# Designing a minibinder against BgtE-20101

A cysteine sits on a helix of BgtE-20101, a protein from the powdery mildew fungus Blumeria graminis, with a leucine about one turn away on either side. This hydrophobic stretch and the loops around it form the site for a helical minibinder of 74 residues.

The target sequence: MKFLNVSLITTTLSLFTSFGAAQAGDEDIVVYDCFGTMFYLESVCQSALRAHQLGQTTINGYPTRYNAQGLNGPSPHKLFPMFPNVLVYGNQSRPKYFLIVDNDGYPQGMVHLYRETYHKCSRVDGQ

The starting binder: QTRLEKEAEELLEELEQGKFSKETEDEFFRLSIEFFRQVRNGELSSEEVRRLKRLFREIFKEIRKLRLERRRKQ

Predicted starting complex, target first:
Amino acid sequence: MKFLNVSLITTTLSLFTSFGAAQAGDEDIVVYDCFGTMFYLESVCQSALRAHQLGQTTINGYPTRYNAQGLNGPSPHKLFPMFPNVLVYGNQSRPKYFLIVDNDGYPQGMVHLYRETYHKCSRVDGQ
Amino acid sequence: QTRLEKEAEELLEELEQGKFSKETEDEFFRLSIEFFRQVRNGELSSEEVRRLKRLFREIFKEIRKLRLERRRKQ
């Protein structure tokens, strides 16, 4: 019994679930809410790492340089596509959601492209 | 114990004390990025990865609790 307590089993299962998919669930952490579309911690972190790792190399023209007022973190910033239910952008067409990544490779928000204008997503962590 | 593990433990302690702010959320992102980077680069032993996964899961739980408490007050 002391090797199979409920807390240990639950913790172990949640870790595998969290690292196995960027999916909605009670155990996942939502970081950004883009007008009802949720983006989760693992997808955000892995996407920031990928965007930074690419350097000046691009996938379908991404990441792209992004300039706006009030951005946190060191410039220049860039946009990297995000898709719901996709861990990290690969080759999907017509992206509408973008992660803002600073020059150190850290996420600094998300934007939603709607009718040729970028609209800032909400940060769900209460800021 | 690794530097990453120490920093994660300190963040968890701050969150358990109710210290939830922009600065603690920024630190959460920095540590999360660093964890994924170290895993990808093979810089951590299997035991270190297991310990850090547990720590990050506990941090996730505390942040979610504090976010929910903040939403109820709004």

Every structure here is a computer model, and every effect on binding is predicted from those models rather than measured.

At the start, the binder's second helix lays F28, F29, I33 and F36 across a target surface that includes L41, C45, L49, Y106 and P107. Its third helix reaches the target's L15, F19, E27 and I29. Each variant is built on the current lead, the best design so far, and compared with it.

1. The first variant changes F to A at position 36 and R to Q at position 37. Predicted binding is much weaker. The binder's F36 had covered the target's E42, C45 and Q46, while R37 lay against L49. The variant has no reliable placement on the target. Losing the large ring is a plausible cause, though the two mutations cannot be separated.

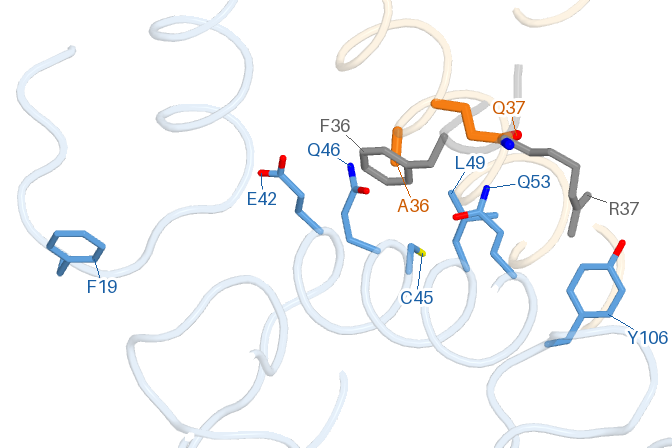
F36A and R37Q near the target's E42, C45, Q46 and L49, with old side chains in gray, new ones in orange and target residues in blue. Only one of the repeated predictions is pictured each time, with dashes for its possible hydrogen bonds; some don't hold up in repeat predictions, and the text doesn't count them.

2. Changing F to I at position 35 and K to F at position 53 is predicted to weaken binding sharply. The binder's F35 had no lasting contact with the target, whereas K53 rested on the target's L15 and F19. Phenylalanine might seem suited to such hydrophobic neighbors, but the model finds no convincing complex, and the contacts do not explain why.

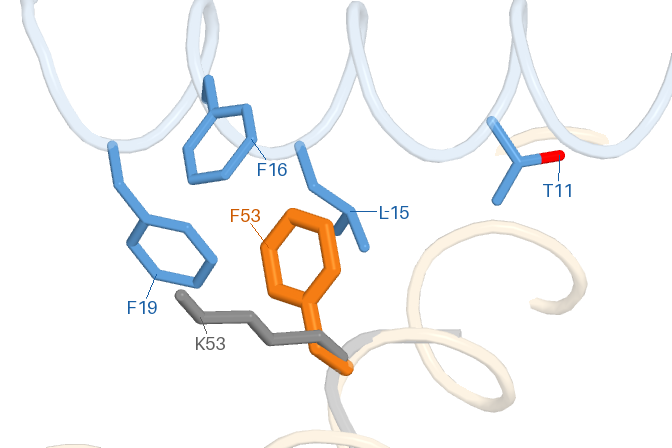
K53F near the target's L15, F16 and F19, with the variant overlaid on the earlier design's pose.

3. With E to K at position 25, predicted affinity is lower. The binder's E25 lay against the target's D125, and the lysine version has no dependable pose. A positive charge could suit that aspartate, but the target's R123 is also nearby and may repel it.

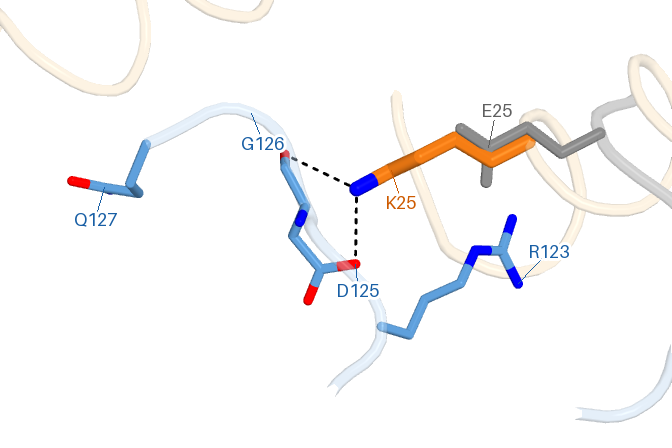
E25K beside the target's R123, D125, G126 and Q127.

4. Next come F to R at position 36 and R to F at position 57. Predicted affinity is far lower, and the binder's placement becomes uncertain. The pair removes the ring over the target's C45 and the arginine that formed a salt bridge with the target's E27. Either loss could be responsible.

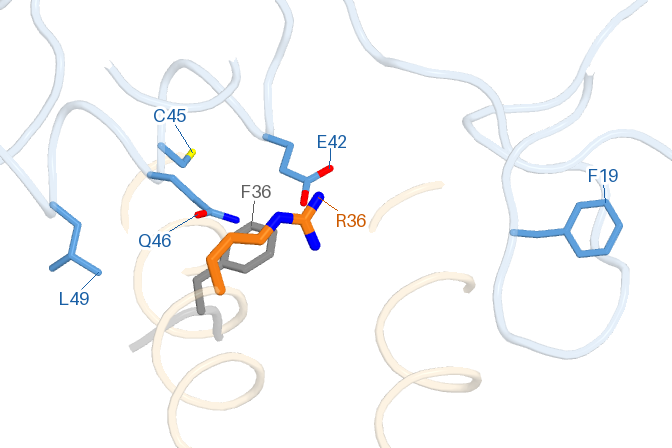
F36R near the target's E42, C45, Q46 and L49.

5. A lone mutation, R to W at position 67, is predicted to weaken binding greatly. The binder's R67 only grazed the target's I29, V30, V124 and D125. No trustworthy pose emerges with tryptophan, so it is only a guess that a rigid, bulky ring fits this polar edge poorly.

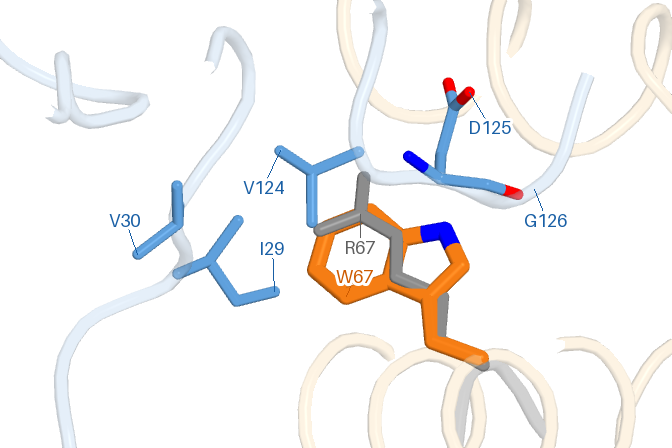
R67W near the target's I29, V30, V124 and D125, with the variant overlaid on the earlier design's pose.

6. For F to L at position 28, predicted binding is weaker. The binder's F28 leaned on the target's L41, and the variant cannot be placed with confidence. Leucine is still hydrophobic, which suggests that the ring's size or flat shape matters.

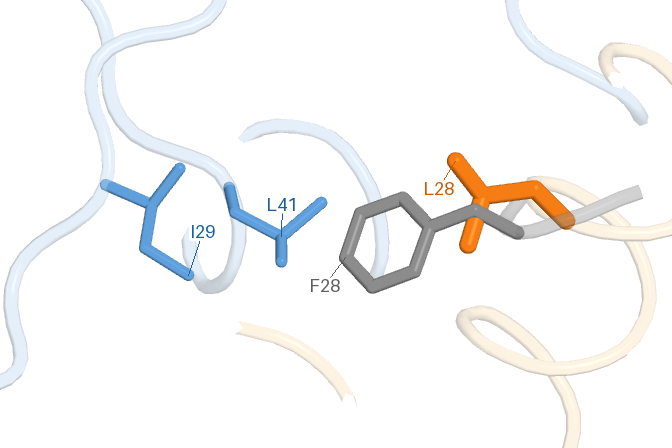
F28L beside the target's I29 and L41.

7. This variant combines R to E at position 40, R to L at position 67 and R to E at position 71. Predicted affinity is lower, again without a settled pose. The binder's R40 brushed the target's Q46 and Q53, R67 made only glancing contacts, and R71 made none consistently. Together the mutations make the binder considerably more negative, which may be unhelpful near the target's acidic loops.

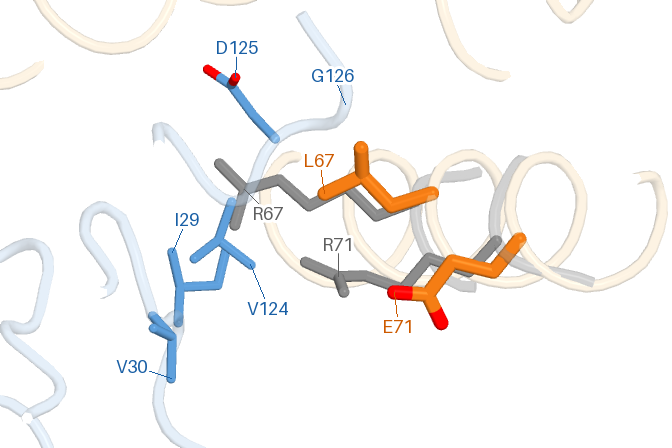
R67L and R71E with the target's I29, V30, V124 and D125, the variant overlaid on the earlier design's pose.

8. Changing F to Y at position 36 is predicted to strengthen binding. The tyrosine keeps the old contacts with the target's E42, C45 and Q46 and adds L15 and L49. The binder's F35, F60 and R64 also pick up contacts. A ring with a polar tip plausibly suits a patch where C45 is flanked by polar side chains. This variant becomes the current lead.

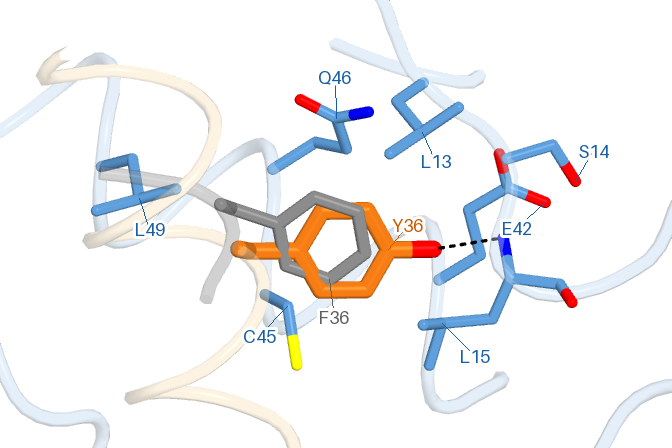
F36Y among the target's L15, E42, C45, Q46 and L49.

9. With F to M at position 60 and R to K at position 64, predicted binding is stronger. The binder's M60 keeps the target's F16 and L41 as neighbors and trades I29 for L15. K64 still lies along the target's E27 and I29 and hydrogen bonds to the backbone of D26, though no longer to that of E27. Flexible methionine may settle more easily than a ring, but neither mutation is tested alone. Both carry forward.

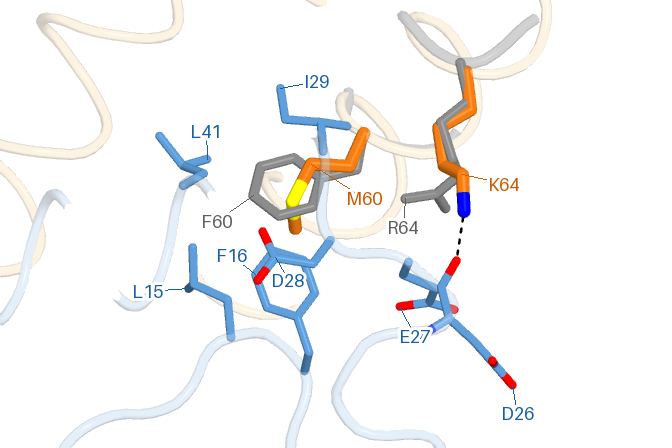
F60M and R64K near the target's L15, F16, D26, E27, I29 and L41.

10. Three mutations arrive together: R to E at position 3, R to K at position 30 and F to L at position 56. Predicted affinity is higher. Position 3 stays out of the interface, while K30 meets the target's Y106, which R30 was no longer holding. L56 gives up the target's L15 and just reaches I29 and L41. The binder also shifts, and its E25 replaces its D26 as the salt bridge partner of the target's R123. The gain belongs to the set, and all three join the current lead.

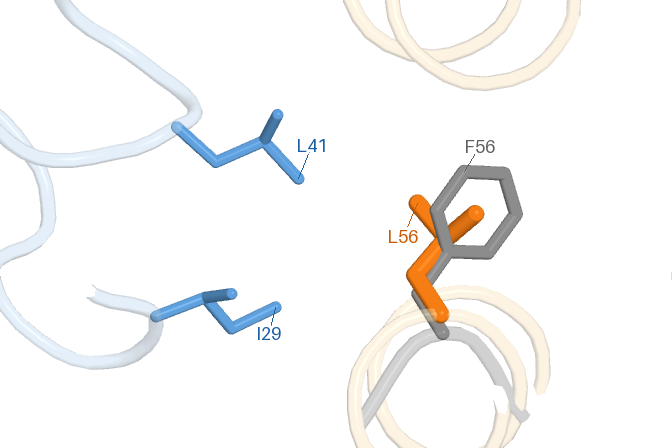
F56L near the target's I29 and L41, with the old binder overlaid on the new pose.

11. The pairing of E to W at position 25 with S to F at position 32 is predicted to weaken binding. W25 rests against the target's D125 but cannot form the salt bridge with R123. F32 adds the target's C45 to the serine's contact with L41. The binder moves, and its R57 loses a salt bridge with the target's D28. The added bulk apparently fails to repay the lost charge pairs.

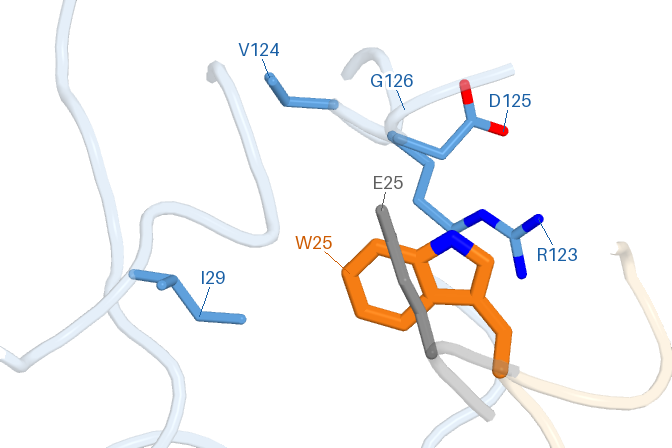
E25W near the target's R123, V124 and D125, with the old binder overlaid on the new pose.

12. Here the mutations are R to S at position 57, M to L at position 60 and K to R at position 64. Predicted binding is weaker. S57 loses the salt bridge with the target's D28, and L60 only skims I29, where methionine sat firmly. R64 keeps a hydrogen bond to the target's V30 backbone but loses V124 and G126. The third helix seems to loosen at several points.

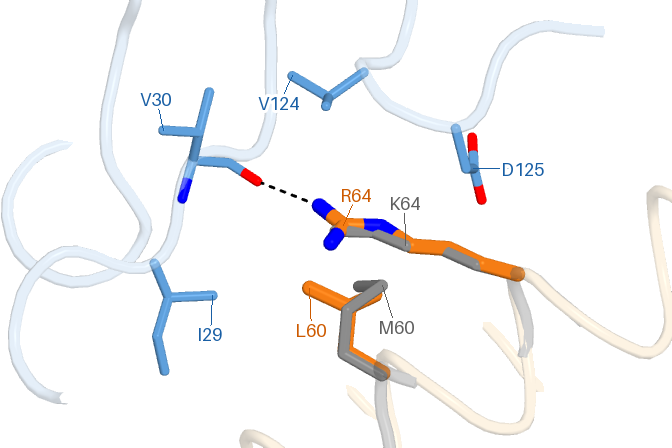
K64R and M60L near the target's I29, V30, V124 and D125, with the old binder overlaid on the new pose.

13. Reverting Y to F at position 36 leaves predicted affinity lower. The ring still covers the target's L41, E42 and C45, but contact with Q46 disappears. Since only a hydroxyl is removed, this supports the preference for tyrosine seen in variant 8.

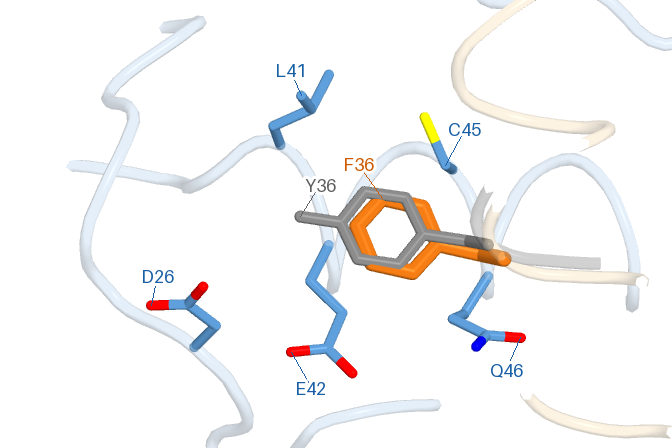
Y36F beside the target's L41, E42, C45 and Q46.

14. The same Y to F at position 36 now comes with E to R at position 7 and K to R at position 30. Predicted binding is weaker. Position 7 remains clear of the target, and R30 has only a faint contact with the target's Y106. In a shifted pose, F36 keeps the target's Q46 and exchanges L41 for F16, while the binder's E25 and R57 lose their salt bridges. Contact with Q46 alone therefore seems insufficient.

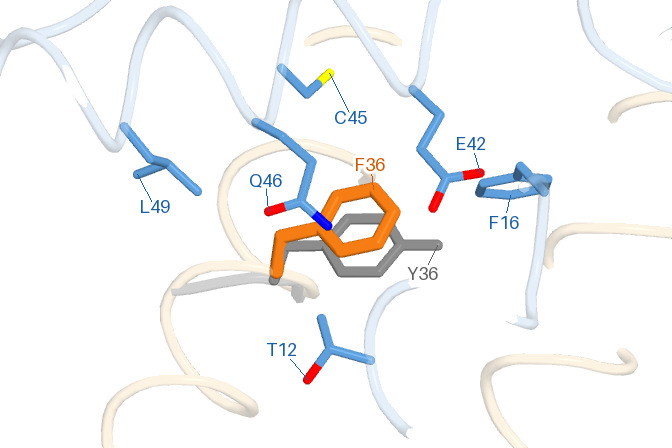
Y36F near the target's F16, E42, C45 and Q46, with the old binder overlaid on the new pose.

15. Changing R to L at position 57 makes predicted affinity much lower. Leucine keeps contact with the target's I29 but loses D28 and its salt bridge. Farther along, the binder's K64 loses the target's V124 and G126, and R67 loses its contact with R123. The cost may reflect this wider loosening as well as the missing charge.

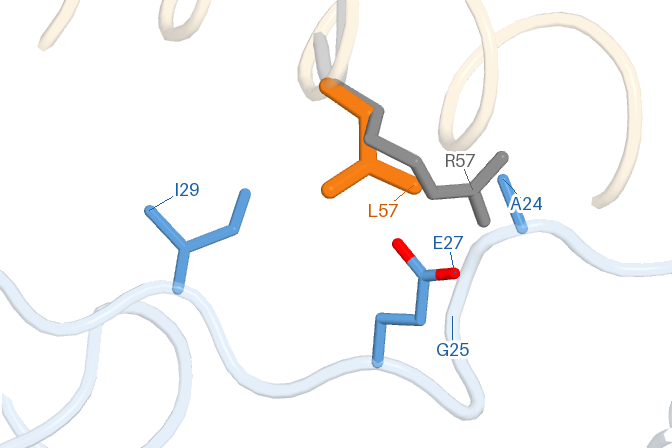
R57L near the target's E27 and I29, with the old binder overlaid on the new pose.

16. With F to W at position 29, predicted binding is stronger. The binder's F29 touched the target's V31, L41 and P107. Tryptophan retains these and extends to Y32, V44 and C45. The larger ring appears to fill a hydrophobic hollow that phenylalanine left partly empty. This variant is the new current lead.

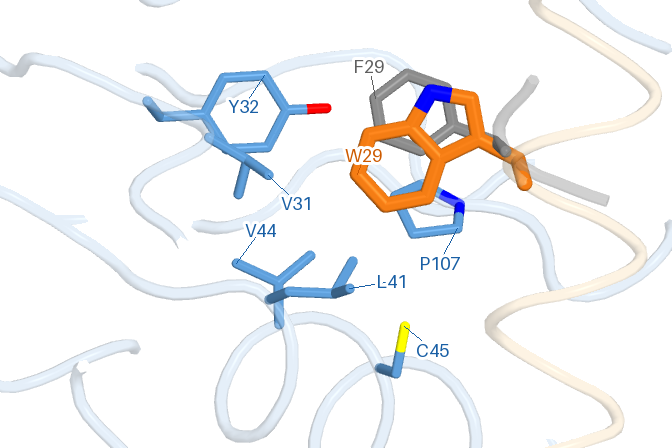
F29W among the target's V31, Y32, L41, V44, C45 and P107.

17. After L to E at position 68, predicted affinity is essentially unchanged. Leucine had no consistent partner, and glutamate touches the target's G126. A contact this peripheral seems to add little, and the mutation is not kept.

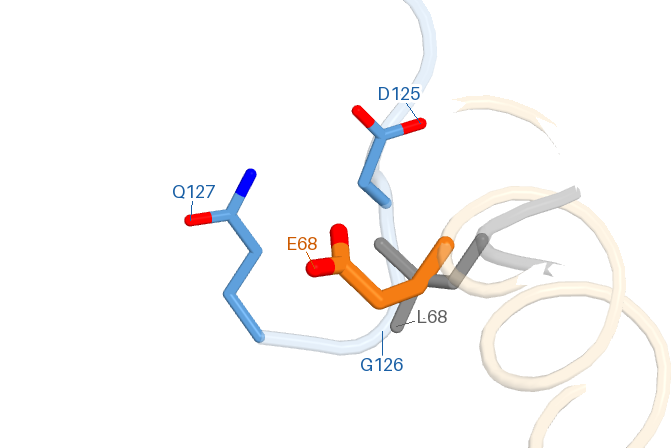
L68E near the target's D125, G126 and Q127.

18. Shortening I to V at position 33 leaves predicted binding about the same. Valine meets the same target residues, C45, L49, Y106 and P107, so either branched side chain appears to fit. Elsewhere the binder gains some contacts, while its R40 loses a hydrogen bond to the target's Q53. The current lead retains isoleucine.

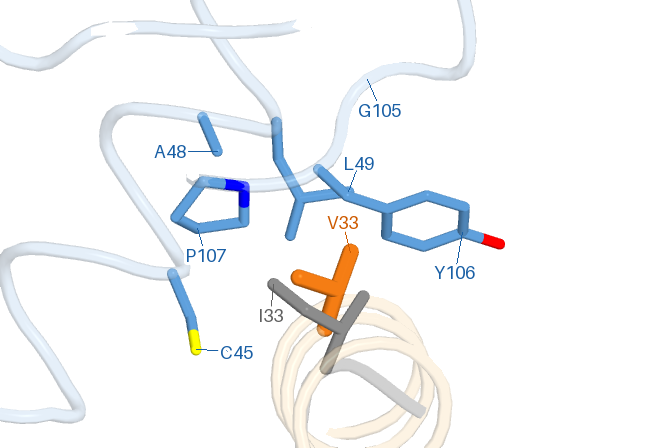
I33V among the target's C45, L49, Y106 and P107.

19. This variant carries T to Q at position 24, E to D at position 47 and R to A at position 57. Predicted affinity holds roughly level, and the current lead stays. Positions 24 and 47 remain off the interface. A57 touches the target's I29 but loses the D28 salt bridge, so that bridge is not always essential. Alanine may be easier to accommodate than leucine, or the binder's W29 may now compensate; the contacts do not settle it.

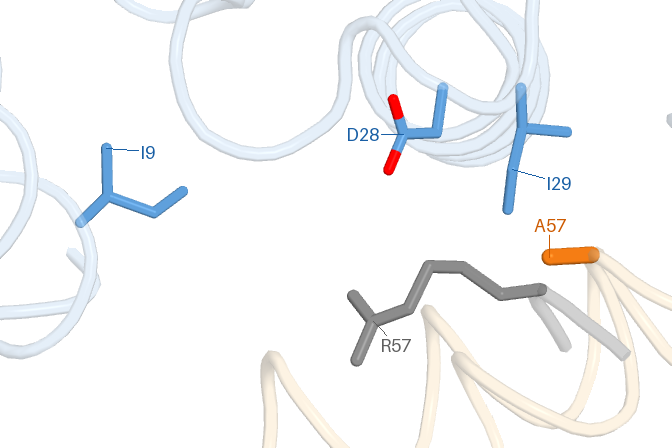
R57A beside the target's D28 and I29.

The best design overall is variant 16, with far stronger predicted binding than the start and a confidently modelled interface. It carries R3E, F29W, R30K, F36Y, F56L, F60M and R64K.

Its sequence: QTELEKEAEELLEELEQGKFSKETEDEFWKLSIEFYRQVRNGELSSEEVRRLKRLLREIMKEIKKLRLERRRKQ

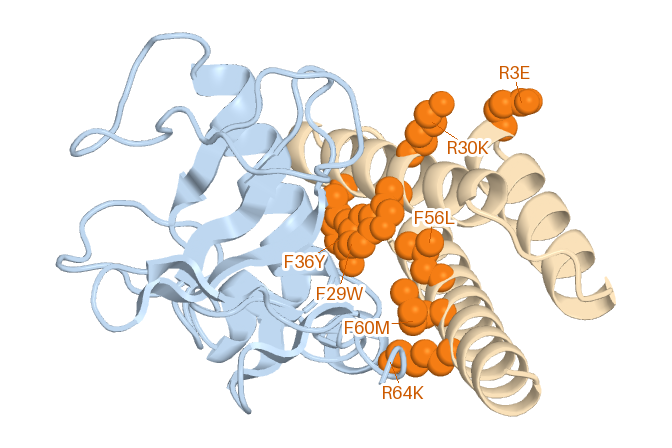
The final complex, with the target in pale blue, the binder in pale orange and side chains that differ from the start as orange spheres.

The predictions favor a hydrophobic core built on the binder's second helix. Position 29 does best with tryptophan, reaching between the target's V31, Y32, L41, V44, C45 and P107. Position 36 prefers tyrosine over the target's E42, C45 and Q46. Position 28 favors phenylalanine against the target's L41, and position 33 accepts isoleucine or valine beside L49 and Y106.

Around that core, the models favor charged or flexible side chains. The binder's E25 pairs with the target's R123, K53 with D26 and R57 with D28, although the last pair can be dispensable. The binder's K64 and R67 hydrogen bond to the target's backbone at V30 and V124. M60 against the target's I29 and K30 against Y106 also belong to the best design, but they, like K64, were only tested alongside other mutations.

The predictions argue against smaller side chains at binder positions 28 and 36, lysine at 25, leucine at 57 and tryptophan at 67. Extra aromatic bulk is favored in the hydrophobic hollow at position 29, while every variant that adds a ring at the charged rim has weaker predicted binding.